# Fitting a minibinder to a bacterial GNAT acetyltransferase

The binder covers an exposed β-strand edge near the N-terminus of a bacterial GNAT family N-acetyltransferase, the adjoining sheet face, and a cleft lined with aromatic residues. Every structure and binding effect described here is a computational prediction, not a measurement.

Target sequence: MSAPDKSTWLSVDGDRLVGFAQLRWGAAPRCVPASSPGEIQRLYVVADWHGRGVAHELMNTCIDDLKRRGSDVVWLGVWERNPRAIAFYRKFGFVEVGEHVFPLGRDPQRDIVMMRALTR

Starting minibinder: RYLIKIRVDDVFEKLEPEFSEVVKFIEEIIDENGDLSEEEAEEIINKFEESIDKQLSNLPDEIAKLIKSFFILQLKAVLKNPKAFERFKVIF

This is the structural model for those sequences.
């Protein structure tokens, strides 16, 4: 079986979706030194379920999946004006390593690039 | 509560690009007109939902419902605030 370049995890309560995460394996920004980087592309929790541990569960699942697949670093982009998300990622050992400006189109925006080592 | 891993397949390969095109379309309307009417938003959701239902018709109902919820929830978030949706990595 060929390794997929994406994975999607759904968090479900009963028959309802309460959150999800998307992982992607591909090129990382130059500020992320890695041999086999993996990306958390999205991590989302339904508003009614905020503060109930869903994001922690999804993050742990993402990290485990990335480790199982042999990624040496996980990275993500997070909006510079999202301090709650930045604080959440810091709790999981992510550190800021650079920034990324979106391509021209609408308003130019800045993401902070954060990363964490997975080989501990 | 439980977690499901969804493998990439032909259905996801078609739906993800289609979703991206819908997001681009929404962004262009808002960029040009400043806003999107409730009627336009409802029509976009309904059209995309029909495409999802068609493409998932051969899956078990429970799985199809979850995949549909996954895409529709994201689309509704885009319609509410396109800039915020593109920029946030954690929503709790």
């Amino acid at each position: 079986m060929s390794a997929p370049d994406k994975s999607t995890w759904l968090s479900v309560d009963g028959d309802r979706l309460v959150g999800f995460a998307q992982l992607r394996w591909g090129a990382a920004p130059r500020c992320v030194p890695a041999s086999s980087p993996g990306e958390i592309q999205r991590l989302y929790v339904v508003a009614d379920w905020h503060g109930r541990g869903v994001a922690h569960e999804l993050m742990n699942t993402c990290i485990d999946d990335l480790k199982r697949r042999g990624s040496d670093v996980v990275w993500l982009g997070v909006w510079e004006r999202n301090p709650r998300a930045i604080a959440f990622y810091r709790k999981f050992g992510f550190v800021e390593v650079g920034e990324h400006v979106f391509p021209l189109g609408r308003d130019p925006q800045r993401d902070i690039v954060m990363m964490r080592a997975l080989t501990r | 509560r439980y977690l499901i891993k969804i493998r990439v397949d032909d259905v996801f390969e078609k739906l993800e690009p289609e979703f991206s095109e819908v997001v681009k379309f929404i962004e262009e309307i808002i960029d040009e007109n400043g806003d999107l009417s409730e009627e336009e938003a409802e029509e976009i959701i309904n059209k995309f939902e029909e495409s999802i239902d068609k493409q998932l018709s051969n899956l078990p109902d429970e799985i199809a419902k979850l995949i549909k919820s996954f895409f529709i929830l994201q689309l509704k978030a885009v319609l509410k605030n396109p800039k915020a949706f593109e920029r946030f990595k954690v929503i709790f």

The 92-residue binder pairs its first strand with the target's edge, lays its third helix across the sheet, and threads its tail into the cleft. Each round mutates the template, the best design so far, and only an improvement replaces it.

## Round 1: I30→L, A77→I, K83→R

Predicted affinity rises, and all three mutations enter the template. In the third helix, I77 reaches target Y44, plausibly because isoleucine spans a gap that alanine cannot. Binder position 83 trades a salt bridge with target D107 for packing against target L104, while position 30 stays off the interface. Their contributions cannot be separated.

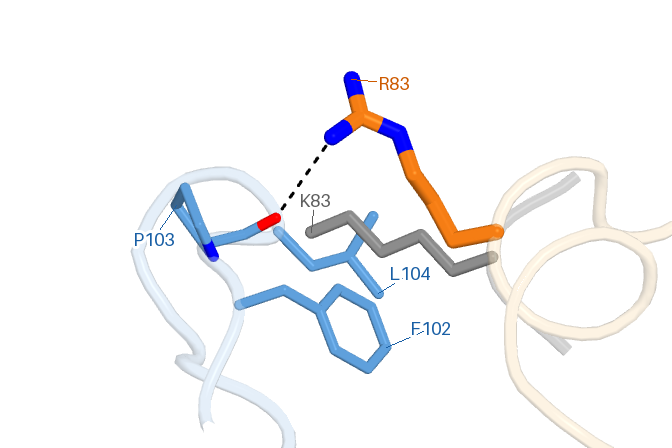
K83→R beside target F102, P103 and L104, with the old side chain gray, the new one orange and target residues blue. Only one of the repeated predictions is pictured each time, with dashes for its possible hydrogen bonds; the text follows the consensus of the predictions, so the two can differ.

## Round 2: K5→Y

This mutation is computed to be favorable and is kept. In the binder's strand, lysine paired with target D65 but sat near the like-charged R68. Tyrosine retains contact with target W9, adds L58, and hydrogen-bonds to S11 and E57. A ring tipped with a hydroxyl apparently suits this partly nonpolar, partly polar patch.

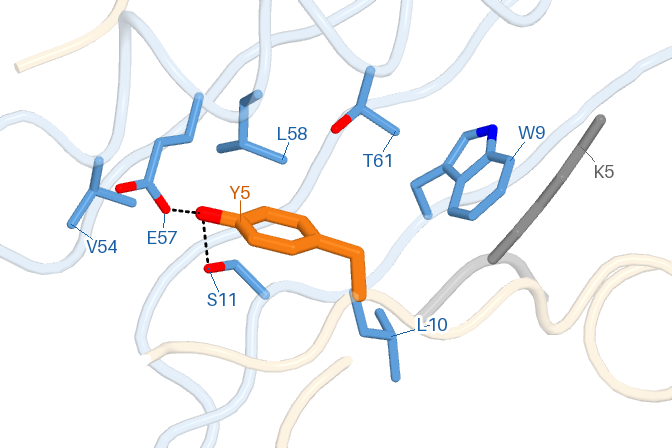
K5→Y among target W9, S11, E57 and L58.

## Round 3: R1→S, Y2→I, E50→K

Predicted affinity falls. At the binder's N-terminus, serine gives up arginine's salt bridge to target D13 and its packing against W49. Binder I2 only grazes the target, and K50 makes no lasting contact. The lost bridge is the most visible change, though not necessarily the cause.

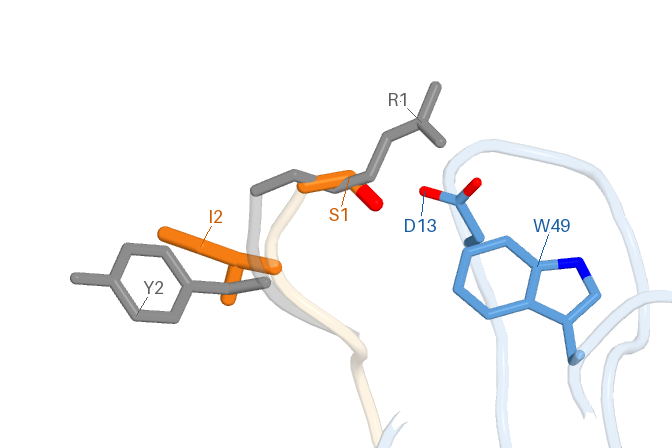
R1→S and Y2→I near target D13 and W49.

## Round 4: Y2→I, A84→F, F92→N

The variant is inferior by the score. The binder's terminal F92 rests against target H50, R84 and A85, whereas asparagine merely brushes the cleft, and neighboring I91 loses its backbone hydrogen bond to target L43. Binder positions 2 and 84 make little or no contact, so lost aromatic packing is a reasonable suspect.

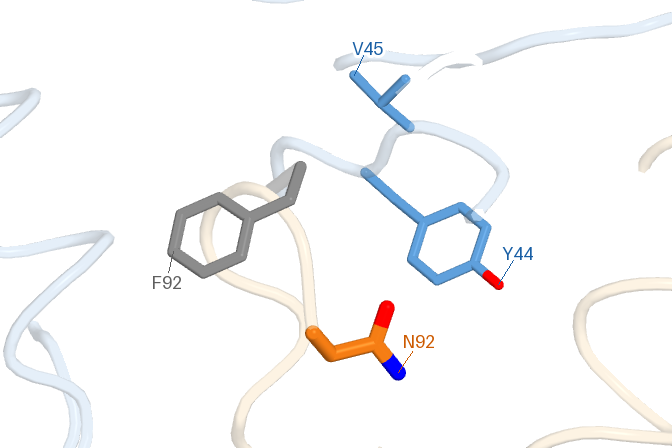
F92→N near target Y44 and V45.

## Round 5: L3→I, E62→K, N81→Q

Predicted affinity decreases. Binder I3 gains target S11 and V12 but leaves V54, and binder Y5 loses its hydrogen bond to target S11. Branching near the backbone may unsettle the strand. Binder K62 newly touches target D15, while Q81 stays off the interface.

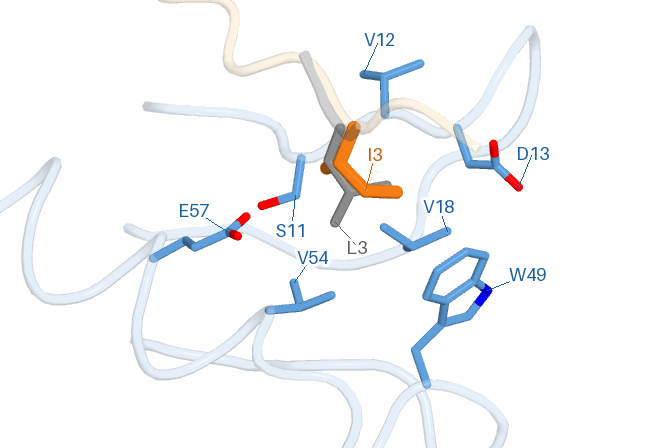
L3→I among target S11, V12, V18, W49 and V54.

## Round 6: R1→S, E62→K, I91→V

Predicted affinity is essentially unchanged, so the template stays. Binder S1 and K62 make no stable contact, and tail position 91 exchanges a backbone hydrogen bond to target L43 for packing against target F88 and Y89. Either the N-terminal salt bridge matters little or another change offsets its loss.

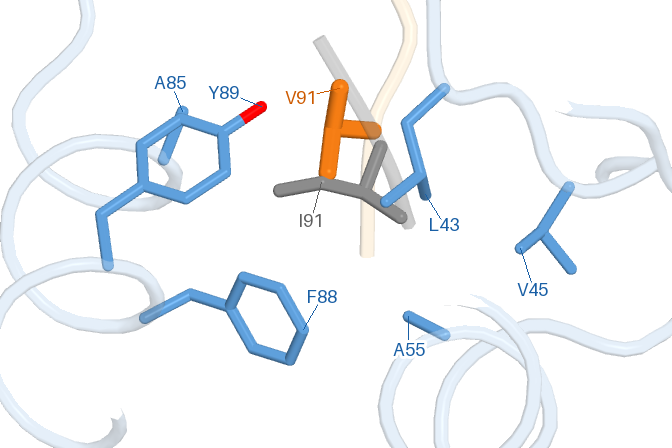
I91→V near target L43, F88 and Y89.

## Round 7: R1→M, L3→H, I4→L

This design is expected to be a much weaker binder. Binder L3 nestles against target V18, W49 and V54, a nonpolar patch that the more polar histidine only skims, which may explain part of the drop. Binder M1 preserves packing without the salt bridge, and L4 keeps its backbone pairing with target V12.

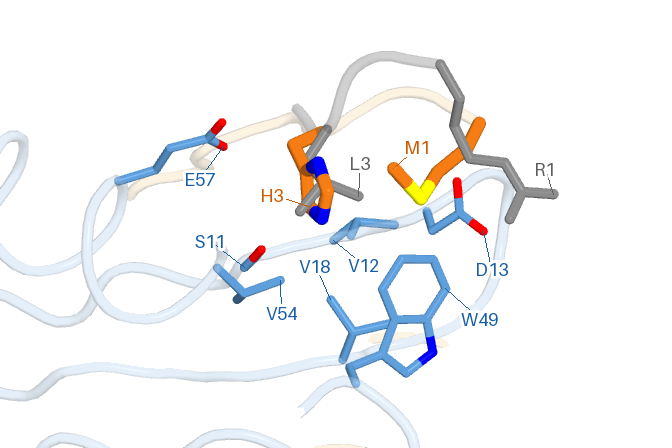
L3→H and R1→M near target D13, V18, W49 and V54.

## Round 8: R87→N, F88→I, V90→D

Predicted affinity increases, and this tail joins the template. Binder N87 leaves target W79 and Q109 but hydrogen-bonds to D111. Binder I88 keeps target Y44 and adds backbone pairing with L43. Binder D90, replacing a loosely held valine, pairs with the backbone of target L43 and V45. Together, the mutations seem to seat the tail's main chain better.

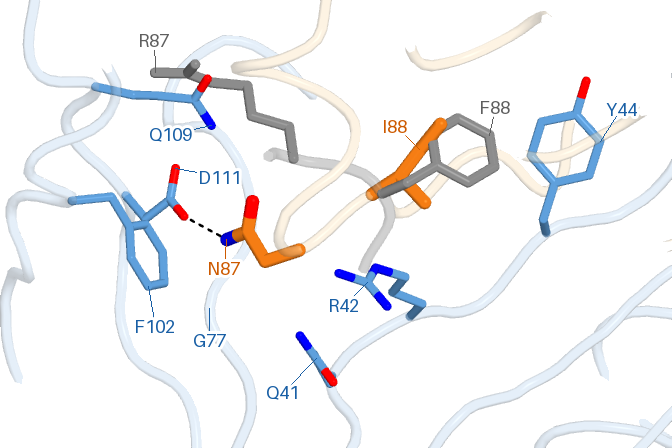
R87→N and F88→I near target R42, Y44, F102 and D111.

## Round 9: Y2→I, D31→N, K89→H

Predicted affinity falls sharply. In the tail, K89 lies against target I40 and hydrogen-bonds to the backbone of Q41 and G77. Histidine keeps target G77 and gains Y89 but loses I40 and Q41, perhaps for lack of lysine's reach and charge. Binder I2 and N31 make only glancing contacts.

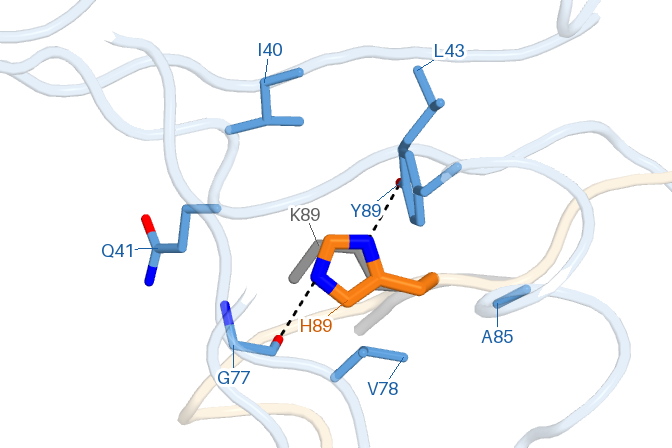
K89→H among target I40, Q41, G77 and Y89.

## Round 10: Y2→I, N33→E, K89→H

The combination is computed to be strongly unfavorable. Histidine again loses target I40 and Q41, while binder E33 lies off the interface. The repeat points toward the shared mutations, and the contacts implicate K89→H more than Y2→I, although neither is tested alone.

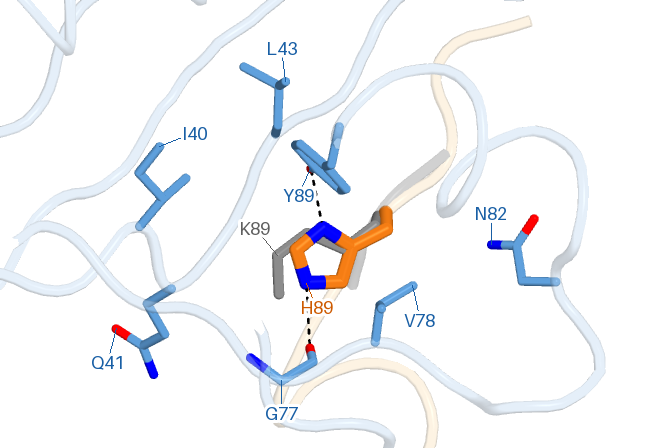
K89→H near target I40, Q41, N82 and Y89.

## Round 11: K24→E, I91→V, F92→N

Predicted affinity decreases. The template's I91 now sits among target L43, Y44, V45, A55, F88 and Y89, and the smaller valine loses Y44, V45 and Y89. Binder N92 retains only target R84, and position 24 makes no stable contact. The cleft is probably underfilled.

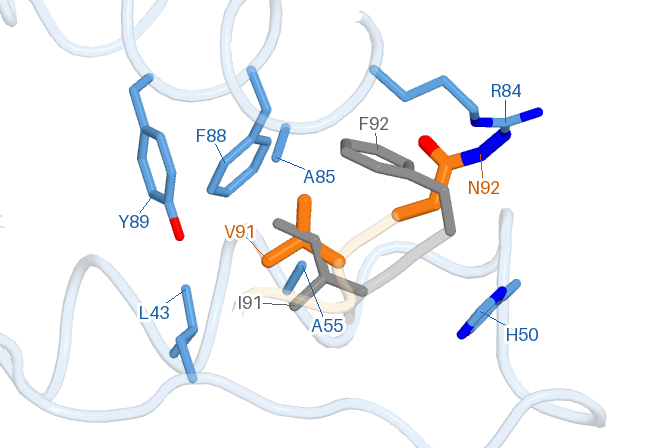
I91→V and F92→N among target L43, A55, R84 and F88.

## Round 12: E16→N, R83→V, I91→W

A weaker binder is expected. Tryptophan, apparently too bulky for isoleucine's pocket, relocates toward target Q22 and Q41. In the first helix, N16 forfeits the salt bridge to target K6, while binder V83 still touches target L104.

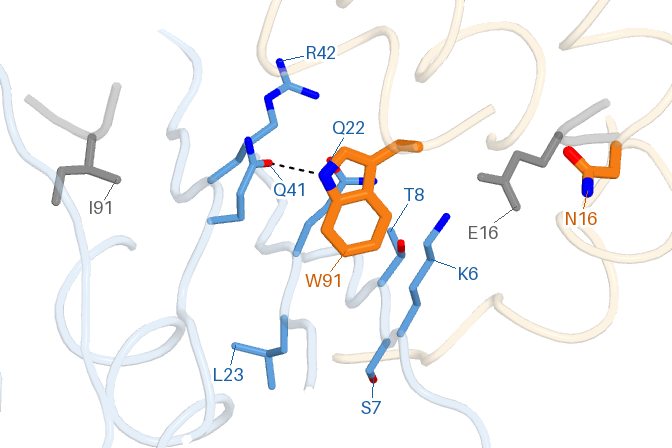
I91→W and E16→N near target K6, Q22 and Q41.

## Round 13: D9→E, R83→K, K89→I

The design is far inferior by the score, and its pose shifts. Binder I89 finds nonpolar partners, but its side chain cannot replace lysine's hydrogen bonds to the target backbone. Binder E9 loses aspartate's hold on target S7 and T8. Both losses may matter, and a salt bridge from binder K83 to target D107 does not rescue the design.

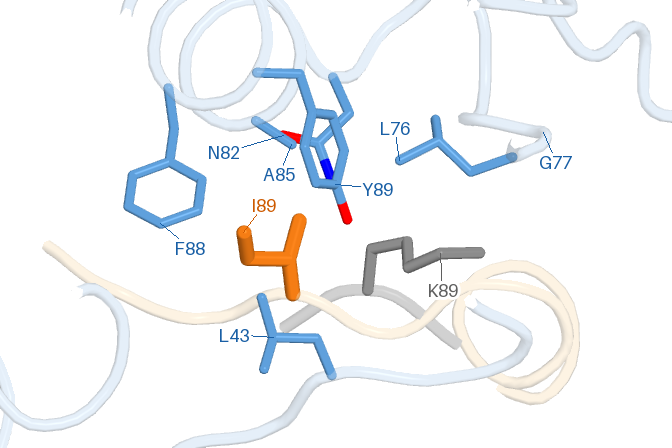
K89→I among target L43, A85, F88 and Y89.

## Round 14: V8→A, I67→L, R83→K

Predicted affinity falls. Just past the binder's strand, V8 pairs with the backbone of target T8 and leans on L10. Alanine does neither, suggesting that valine's bulk helps hold the pairing. Binder L67 loses only a marginal contact, and K83 stays against target L104.

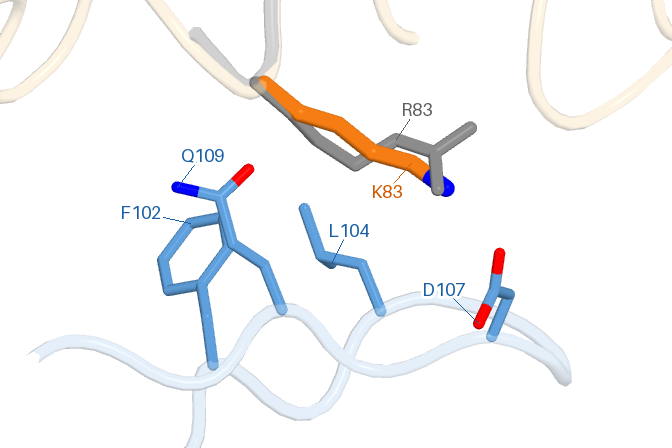
R83→K near target F102, L104, D107 and Q109.

## Round 15: V8→A, F12→W, Q74→E

Predicted affinity decreases steeply. Binder A8 again lets go of the strand edge, and W12 keeps target T8 but loses Q22. In the third helix, E74 leaves target F20 for a salt bridge with R42. The combined losses probably outweigh that new charge pair.

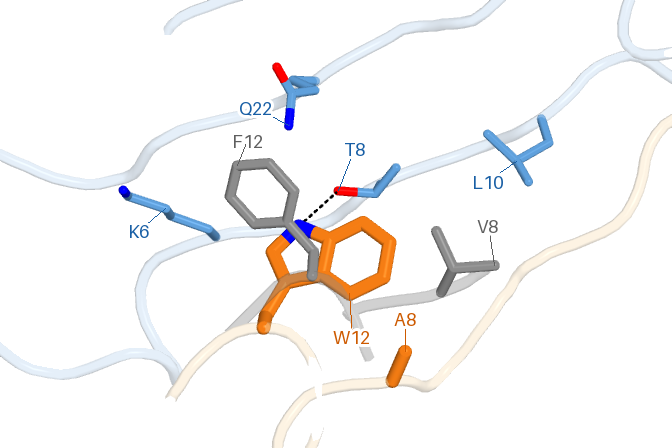
F12→W and V8→A near target T8, L10 and Q22.

## Round 16: Y5→W, D9→L, F12→Q

These mutations are computed to be unfavorable. Binder W5 keeps target W9 and hydrogen-bonds to S7, but abandons S11, E57 and L58. In the first helix, L9 cannot supply aspartate's hydrogen bond, and Q12 scarcely reaches target T8. Any of these losses could contribute.

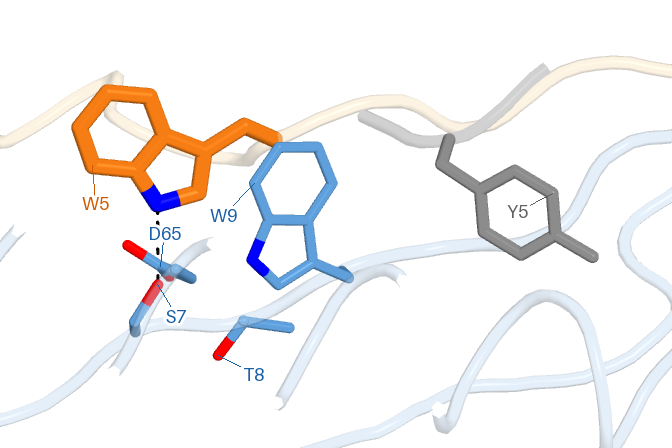
Y5→W near target S7, T8, W9 and D65.

## The resulting design

The best design comes from round 8 and carries K5→Y, I30→L, A77→I, K83→R, R87→N, F88→I and V90→D. Its predicted affinity is far above that of the start.

Final sequence: RYLIYIRVDDVFEKLEPEFSEVVKFIEEILDENGDLSEEEAEEIINKFEESIDKQLSNLPDEIAKLIKSFFILQLKIVLKNPRAFENIKDIF

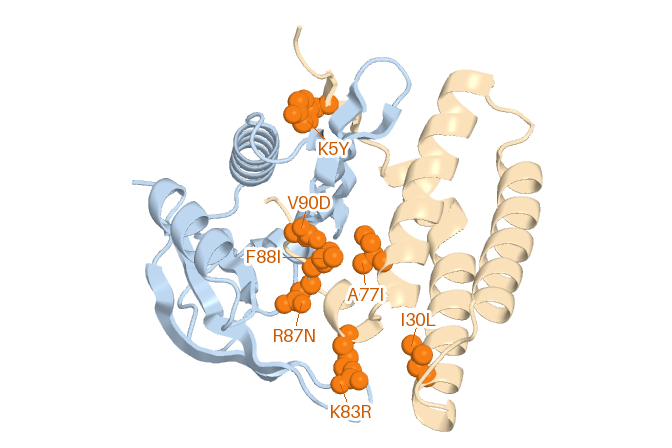
The final complex, with the target pale blue, the binder pale orange and mutated side chains as orange spheres.

Along the target's strand edge, the predictions favor backbone pairing through binder positions 4, 6 and 8, with leucine at 3, valine at 8 and tyrosine at 5, the only substitution tested alone. Across the sheet, they favor the binder's nonpolar F12, L66, F70, L73 and I77, flanked by acidic D9 and E16. In the cleft, they favor a tail paired through its backbone at 88 and 90, with lysine at 89, a medium-sized aliphatic residue at 91 and an aromatic ring at 92.

Judging from combined mutations, the predictions disfavor replacing binder K89, shrinking V8, putting polar residues at 3 or 92, and placing tryptophan at 5, 12 or 91. They favor preserving backbone pairing and close packing over trading either for a new salt bridge.